# Editing a nanobody against an Actinomycetota endonuclease

The target, an endonuclease from Actinomycetota: MRKSIDERSHEAISANLKHRDIEVLEKNWAHGSDGIDFIVMDDEELIFVDTATKCGGFDVPREEPDQERFERIAAAYLAESEVEGLASIRYDIVSLLVTGSEKALLRHHKNVLNDGR

The starting nanobody, numbered sequentially rather than by an antibody scheme: DVQLVESGGGLVQPGGSLRLSCAASGFTFSNYGMGWFRQAPGKEREFIGAIGWDDRIEYYAVSEKGRFTISRDNSKNTLYLQMNSLRPEDTAVYYCAASTRQILSPEPEEYDYWGQGTLVTVSS

Here is the predicted structure of the unmutated complex.
């Protein structure tokens, strides 16, 4: 049975995060009509991660960050979980760019909504 | 004049780790995107990863499956490559490279400056 490109992309991103010692807390977490692809922990940073997959070119996602959506998701997750000792909360975008038959690039754009941290 | 000098290579057992450094001089390091490549004997130069000039954007070749992490310290003019879970197939000369362009690329032709390389040998 073949997995979809989206499923394979999420597996590759999840594996990359885990190998970089970033703990994956949730995959495909949803609250109401809002959803987020990953919720992860890196040391004391809680990171909400959206993903994108693109075939062809070397073009990064232009998806505009949605501050209000992020705030709703973060508030809902914190209300449902007992996460303690956080130094920060941030929003990242991780993209997978398929550049050839057996080649792909992973782009990790950290802290998209907050330039200060 | 621009110089990039790699260090930290050596002999390591399979499953081990190494941290490579690339010391940069002769240019304003914080204005350049940086990349890591490697070349095994008889093979073409292979892209490993790149990092933007402000260290907020990282690129990785997916074939490494996250075993390698790129980072930079602009206050020390130094680029790093942390390599974990090393395998004999990772044996190669590792090169750092610098680009004046804001868009980083897996293509070696897009990098303006190169170091001389550091040898990493993974063998028992």
């Amino acid at each position: 049975m073949r997995k979809s490109i989206d499923e394979r992309s999420h597996e590759a991103i999840s594996a990359n995060l885990k190998h970089r010692d970033i703990e994956v807390l949730e995959k495909n977490w949803a609250h109401g009509s809002d959803g987020i692809d990953f919720i992860v922990m890196d040391d004391e940073e809680l990171i909400f991660v959206d993903t994108a997959t693109k075939c062809g070119g070397f073009d990064v996602p232009r998806e505009e960050p949605d501050q209000e959506r992020f705030e709703r998701i973060a508030a809902a997750y914190l209300a449902e979980s007992e996460v303690e000792g956080l130094a920060s909360i941030r929003y990242d975008i991780v993209s997978l760019l398929v550049t050839g038959s057996e080649k792909a690039l992973l782009r990790h754009h950290k802290n998209v909504l907050n330039d200060g941290r | 004049d621009v110089q990039l000098v790699e260090s930290g290579g050596g002999l390591v057992q399979p499953g081990g780790s190494l941290r490579l450094s690339c010391a940069a001089s002769g240019f304003t390091f914080s204005n350049y995107g940086m990349g890591w490549f490697r070349q095994a004997p008889g093979k073409e130069r292979e892209f490993i990863g790149a990092i933007g000039w402000d260290d907020r954007i990282e690129y990785y070749a997916v074939s490494e499956k996250g075993r390698f992490t790129i980072s930079r310290d602009n206050s020390k003019n130094t680029l790093y490559l942390q390599m974990n879970s090393l395998r004999p197939e990772d044996t190669a000369v590792y090169y750092c490279a610098a680009s004046t362009r804001q868009i980083l690329s897996p293509e070696p032709e897009e990098y303006d400056y190169w170091g001389q390389g550091t040898l990493v040998t993974v063998s028992s």

All structures and binding changes described here were predicted by a model, and none was measured.

## Design 1: I57E

With I57E, the nanobody was predicted to bind more tightly than the starting design. In the binder's CDR2, I57 had rested against target R107 and H109. Glutamate kept that packing and added a salt bridge to R107. It also came near target E63, a like charge, but the attraction to arginine apparently outweighed any repulsion. The edit was carried forward.

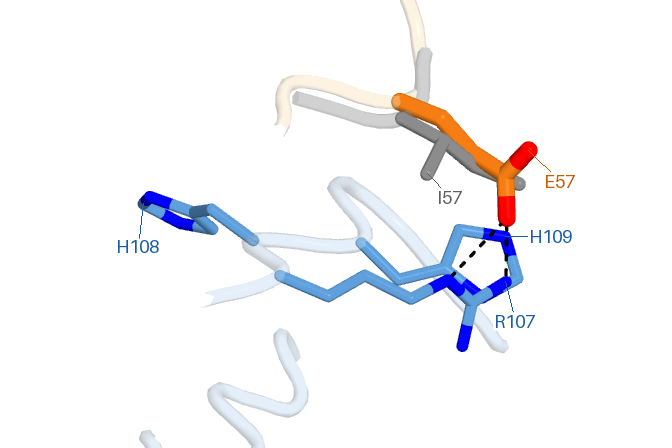
I57E beside target R107, H108 and H109, with the old side chain in gray, the new one in orange and target residues in blue. Only one of the repeated predictions is pictured each time, with dashes for its possible hydrogen bonds; the discussion ignores those that don't recur across predictions.

## Design 2: Y59R

Adding Y59R left the best design so far as the better predicted binder. The CDR2 tyrosine had lain against target L105 and R107 and hydrogen-bonded to R107. Arginine gave up those contacts for a salt bridge to target D59, while placing its positive charge close to R107. Lost packing and repulsion probably cost more than the salt bridge returned, and the edit was dropped.

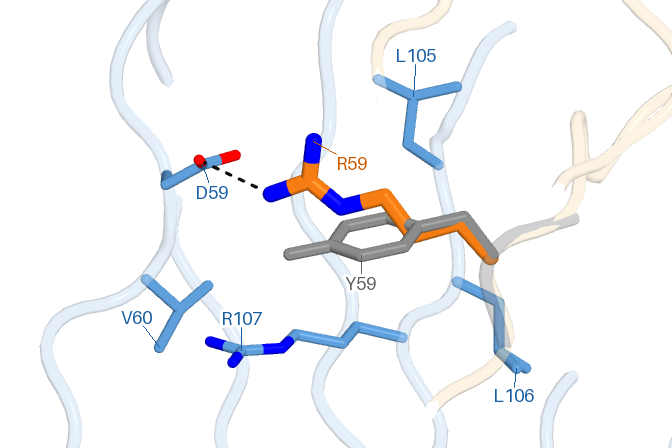
Y59R near target D59, V60, L105 and R107.

## Design 3: R56W

According to the model, R56W decreased binding. In CDR2, R56 had made a backbone-to-backbone hydrogen bond with target K110 and also hydrogen-bonded to the backbone of target N111. Tryptophan preserved the K110 bond and leaned on K110 and N111, but lost the N111 bond. A flexible, charged hydrogen-bond donor may suit this junction of strand and loop better than a bulky ring. R56 stayed.

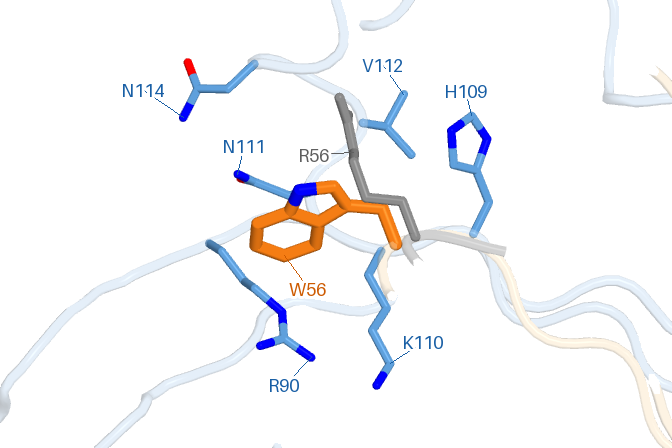
R56W with target H109, K110, N111 and N114.

## Design 4: E58P

The short version for E58P was much worse predicted binding. The CDR2 glutamate had formed salt bridges with target R20 and K110, and its backbone had hydrogen-bonded to that of target H108. The model could not place the variant reliably, so its contacts were unknown. Proline has neither a charge nor a backbone NH, and could have disrupted both kinds of interaction. The edit was discarded.

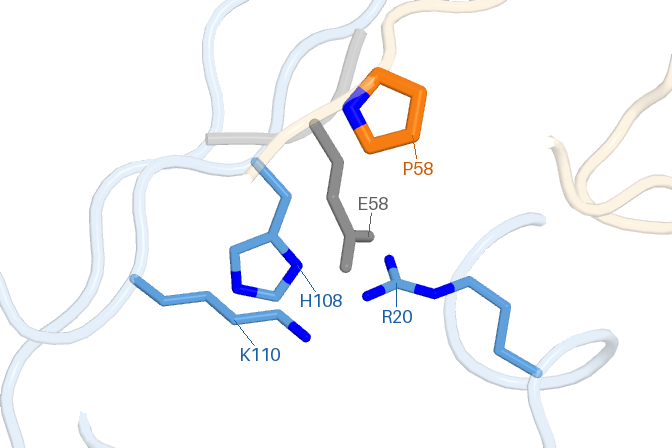
E58P with target R20, H108 and K110.

## Design 5: R56G

After R56G, the modelled interface was far less stable. Arginine had tied this part of CDR2 to the backbone of target K110 and N111, whereas the glycine variant had no trustworthy binding arrangement. Glycine can still form backbone hydrogen bonds, so the cause may have been the missing side chain together with a floppier loop. Arginine was retained.

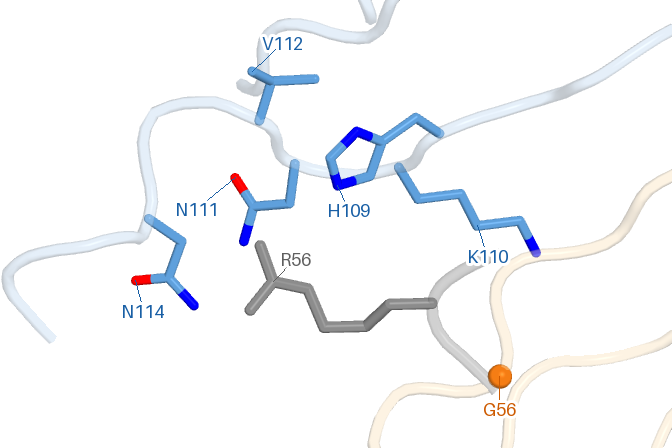
R56G laid onto the earlier design's pose, near target H109, K110 and N111.

## Design 6: Y59W

The Y59W variant was predicted to bind more tightly than the best design so far. Tryptophan lost the tyrosine's hydrogen bond to target R107, but still lay against L105 and R107 and now reached target V60 and L97. Its larger ring probably covered this mostly hydrophobic patch more fully, shielding it from water. Although binder E57 no longer rested on target H109, the trade was favorable, and Y59W was carried forward with I57E.

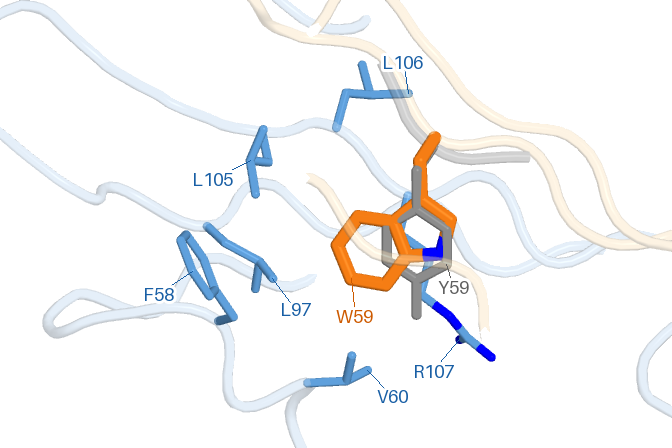
Y59W among target V60, L97, L105 and R107.

## Design 7: E58T

Set against E58T, the best design so far, now I57E+Y59W, remained the better predicted binder. Threonine maintained the backbone hydrogen bond with target H108, but lost the glutamate's salt bridges to target R20 and K110 and its packing against K110. Backbone pairing alone seemed insufficient to replace a side chain that could reach and complement those positive charges. The edit was set aside.

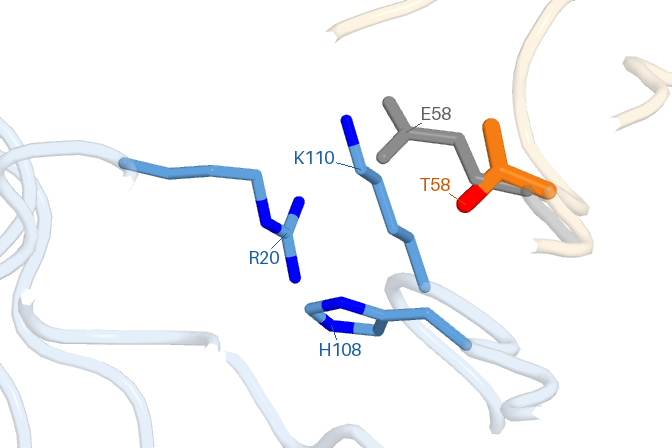
E58T alongside target R20, H108 and K110.

## Design 8: W59D

In the model, W59D greatly decreased binding. Aspartate still touched target L105 and R107 and formed a salt bridge with R107, but no longer reached target V60 or L97. Elsewhere, binder E57 gained a hydrogen bond to target H109, and the backbone of binder L104 gained one to target R107. These polar additions apparently could not compensate for putting a small, charged group on a largely nonpolar patch. W59 was kept.

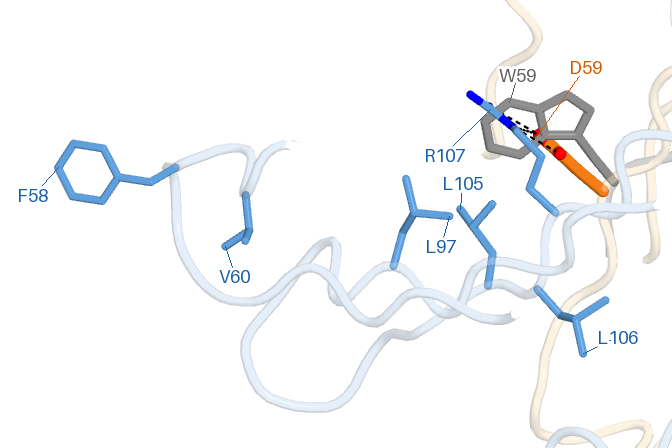
W59D with target V60, L97, L105 and R107.

## Design 9: E107Y

For E107Y, the prediction in brief was no real change. This CDR3 glutamate had only grazed target F58, while tyrosine settled against it. Pairing aromatic rings is chemically reasonable, and the contacts did not explain why it brought no gain. The edit was not carried forward.

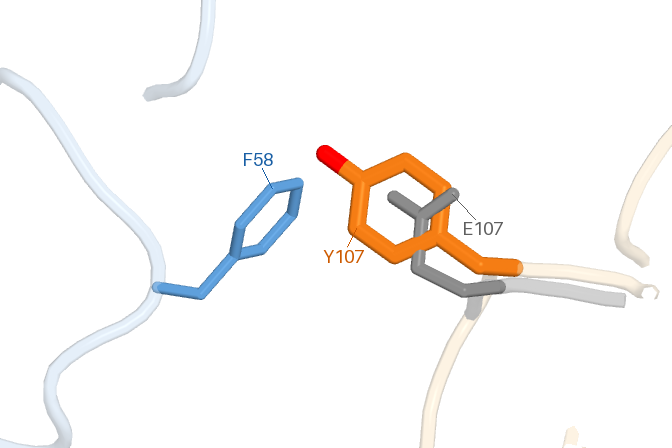
The binder's E107Y edit next to target F58.

## Design 10: R56G

With R56G, this time made on I57E+Y59W, the interface was again predicted to be much less stable. Here R56 had paired its backbone with target K110 and rested against target N111, without the earlier hydrogen bond to N111. The glycine variant once more could not be positioned with confidence. Arginine's value therefore seemed to go beyond that particular bond, and W59 did not make it dispensable. The edit was dropped.

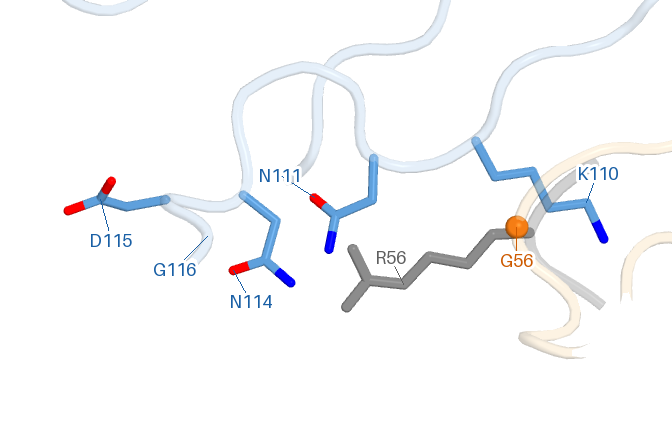
R56G near target K110, N111, N114 and D115.

## Design 11: E58A

E58A was predicted to bind far more loosely than the best design so far. The model gave no dependable placement from which to read new contacts. Alanine keeps the backbone NH that proline lacks, but its methyl group cannot reproduce the salt bridges to target R20 and K110. This again suggested that the glutamate side chain itself mattered, and E58 stayed.

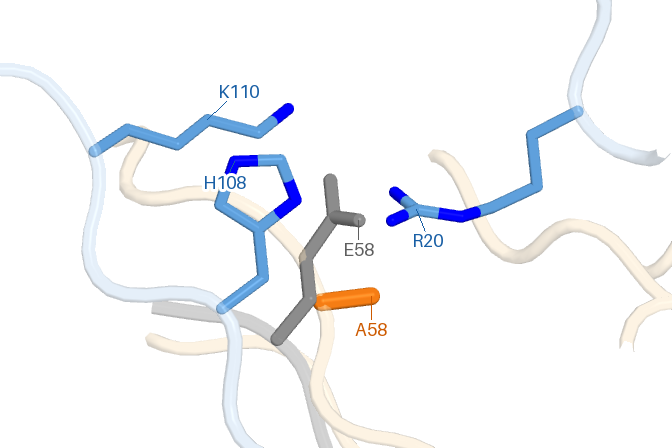
E58A laid onto the earlier design's pose, with target R20, H108 and K110.

## Design 12: R56P

Introducing R56P left the best design so far as much the better predicted binder. Arginine had supplied the backbone bond with target K110 and contact with N111, while the proline variant's position remained uncertain. Proline removes the long side chain and restricts the backbone, either of which could have unsettled CDR2's pairing with the target strand. The edit was discarded.

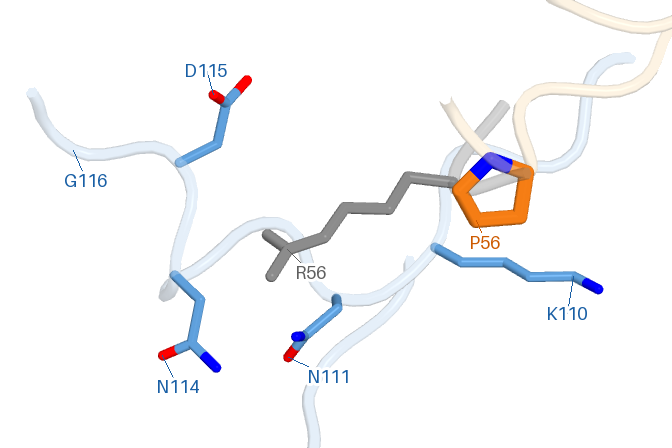
R56P beside target K110, N111, N114 and D115.

## Design 13: E58S

According to the model, E58S weakened binding. Like threonine, serine held the backbone bond with target H108 but lost the interactions with target R20 and K110. Binder framework residue T69 also lost contact with R20. The hydroxyl side chains suffered less than alanine, perhaps because they better tolerated polar surroundings, though the contacts did not explain the difference. Glutamate was retained.

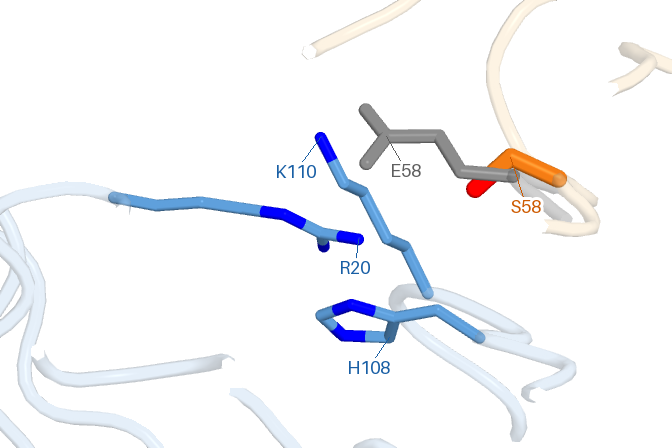
E58S near target R20, H108 and K110.

## Design 14: E57N

In short, E57N gave worse predicted binding. Glutamate had lain along target R107 and formed a salt bridge with it. Asparagine instead hydrogen-bonded to R107 and touched target H109. A shorter, neutral side chain seemed a poorer partner for the arginine, which supported charge pairing as the reason glutamate had beaten isoleucine. E57 stayed.

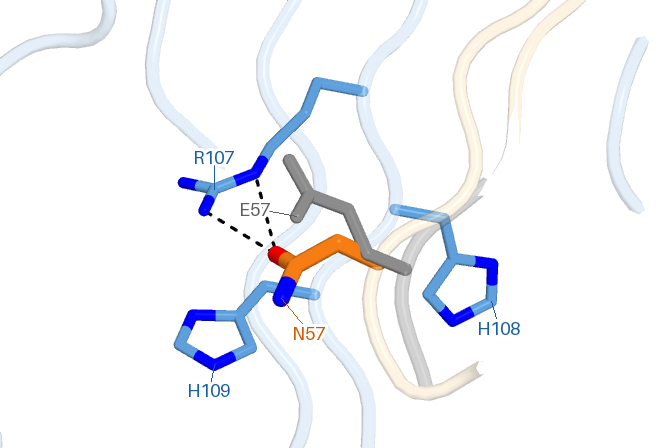
E57N with target R107, H108 and H109.

## Design 15: W59Q

After W59Q, the modelled interface was plausibly less stable. Glutamine touched target L105 and hydrogen-bonded to R107, but gave up the tryptophan's packing on target V60, L97 and R107. Binder E57 exchanged its packing and salt bridge with R107 for a hydrogen bond to target H109. In CDR3, the L104 backbone gained a hydrogen bond to target R107, while P106 lost contact with target F58. As with aspartate, added polar contacts appeared a poor substitute for a broad aromatic surface, and the edit was dropped.

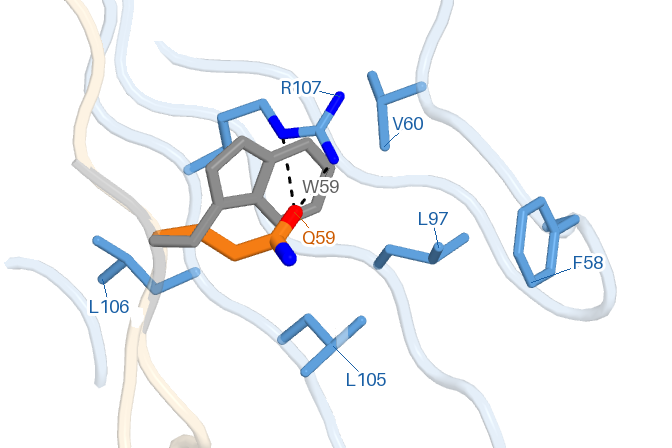
W59Q among target F58, V60, L97, L105 and R107.

## The final design and what this target favors

The best design overall was I57E+Y59W: DVQLVESGGGLVQPGGSLRLSCAASGFTFSNYGMGWFRQAPGKEREFIGAIGWDDREEWYAVSEKGRFTISRDNSKNTLYLQMNSLRPEDTAVYYCAASTRQILSPEPEEYDYWGQGTLVTVSS

It was predicted to bind far better than the starting nanobody, although confidence in its modelled interface was only moderate.

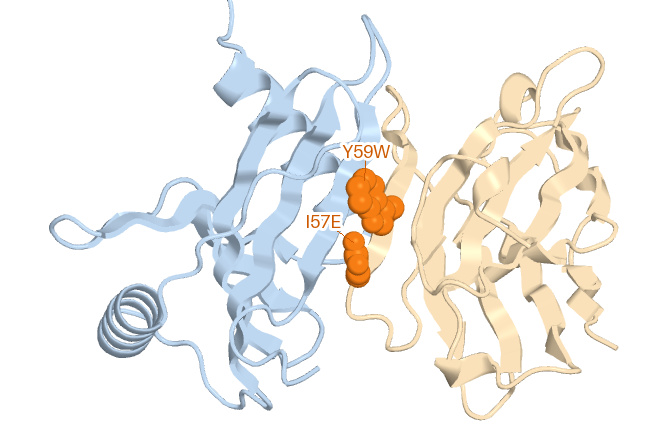
The whole final complex, with the target in pale blue, the binder in pale orange and the side chains that differ from the start as orange spheres.

The predictions favored a binder that paired its backbone with the target strand running from A104 to K110. Binder R56, E58, Y60 and V62 hydrogen-bonded in this way to target K110, H108, L106 and A104, respectively. Around them, binder F47 and P106 rested on target L105, and binder Y60 and T69 on target R20, though none of these supporting positions was edited.

Within CDR2, the model preferred arginine at 56, beside target N111, and glutamates at 57 and 58, the former facing target R107 and the latter target R20 and K110. At 59 it preferred a large aromatic side chain, with tryptophan spanning target V60, L97, L105 and R107.

The predictions argued most strongly against glycine or proline at 56, alanine or proline at 58, and aspartate at 59. More broadly, they disfavored removing the negative charge at 57 or 58, or trading aromatic packing at 59 for polar contacts, even when that created a salt bridge.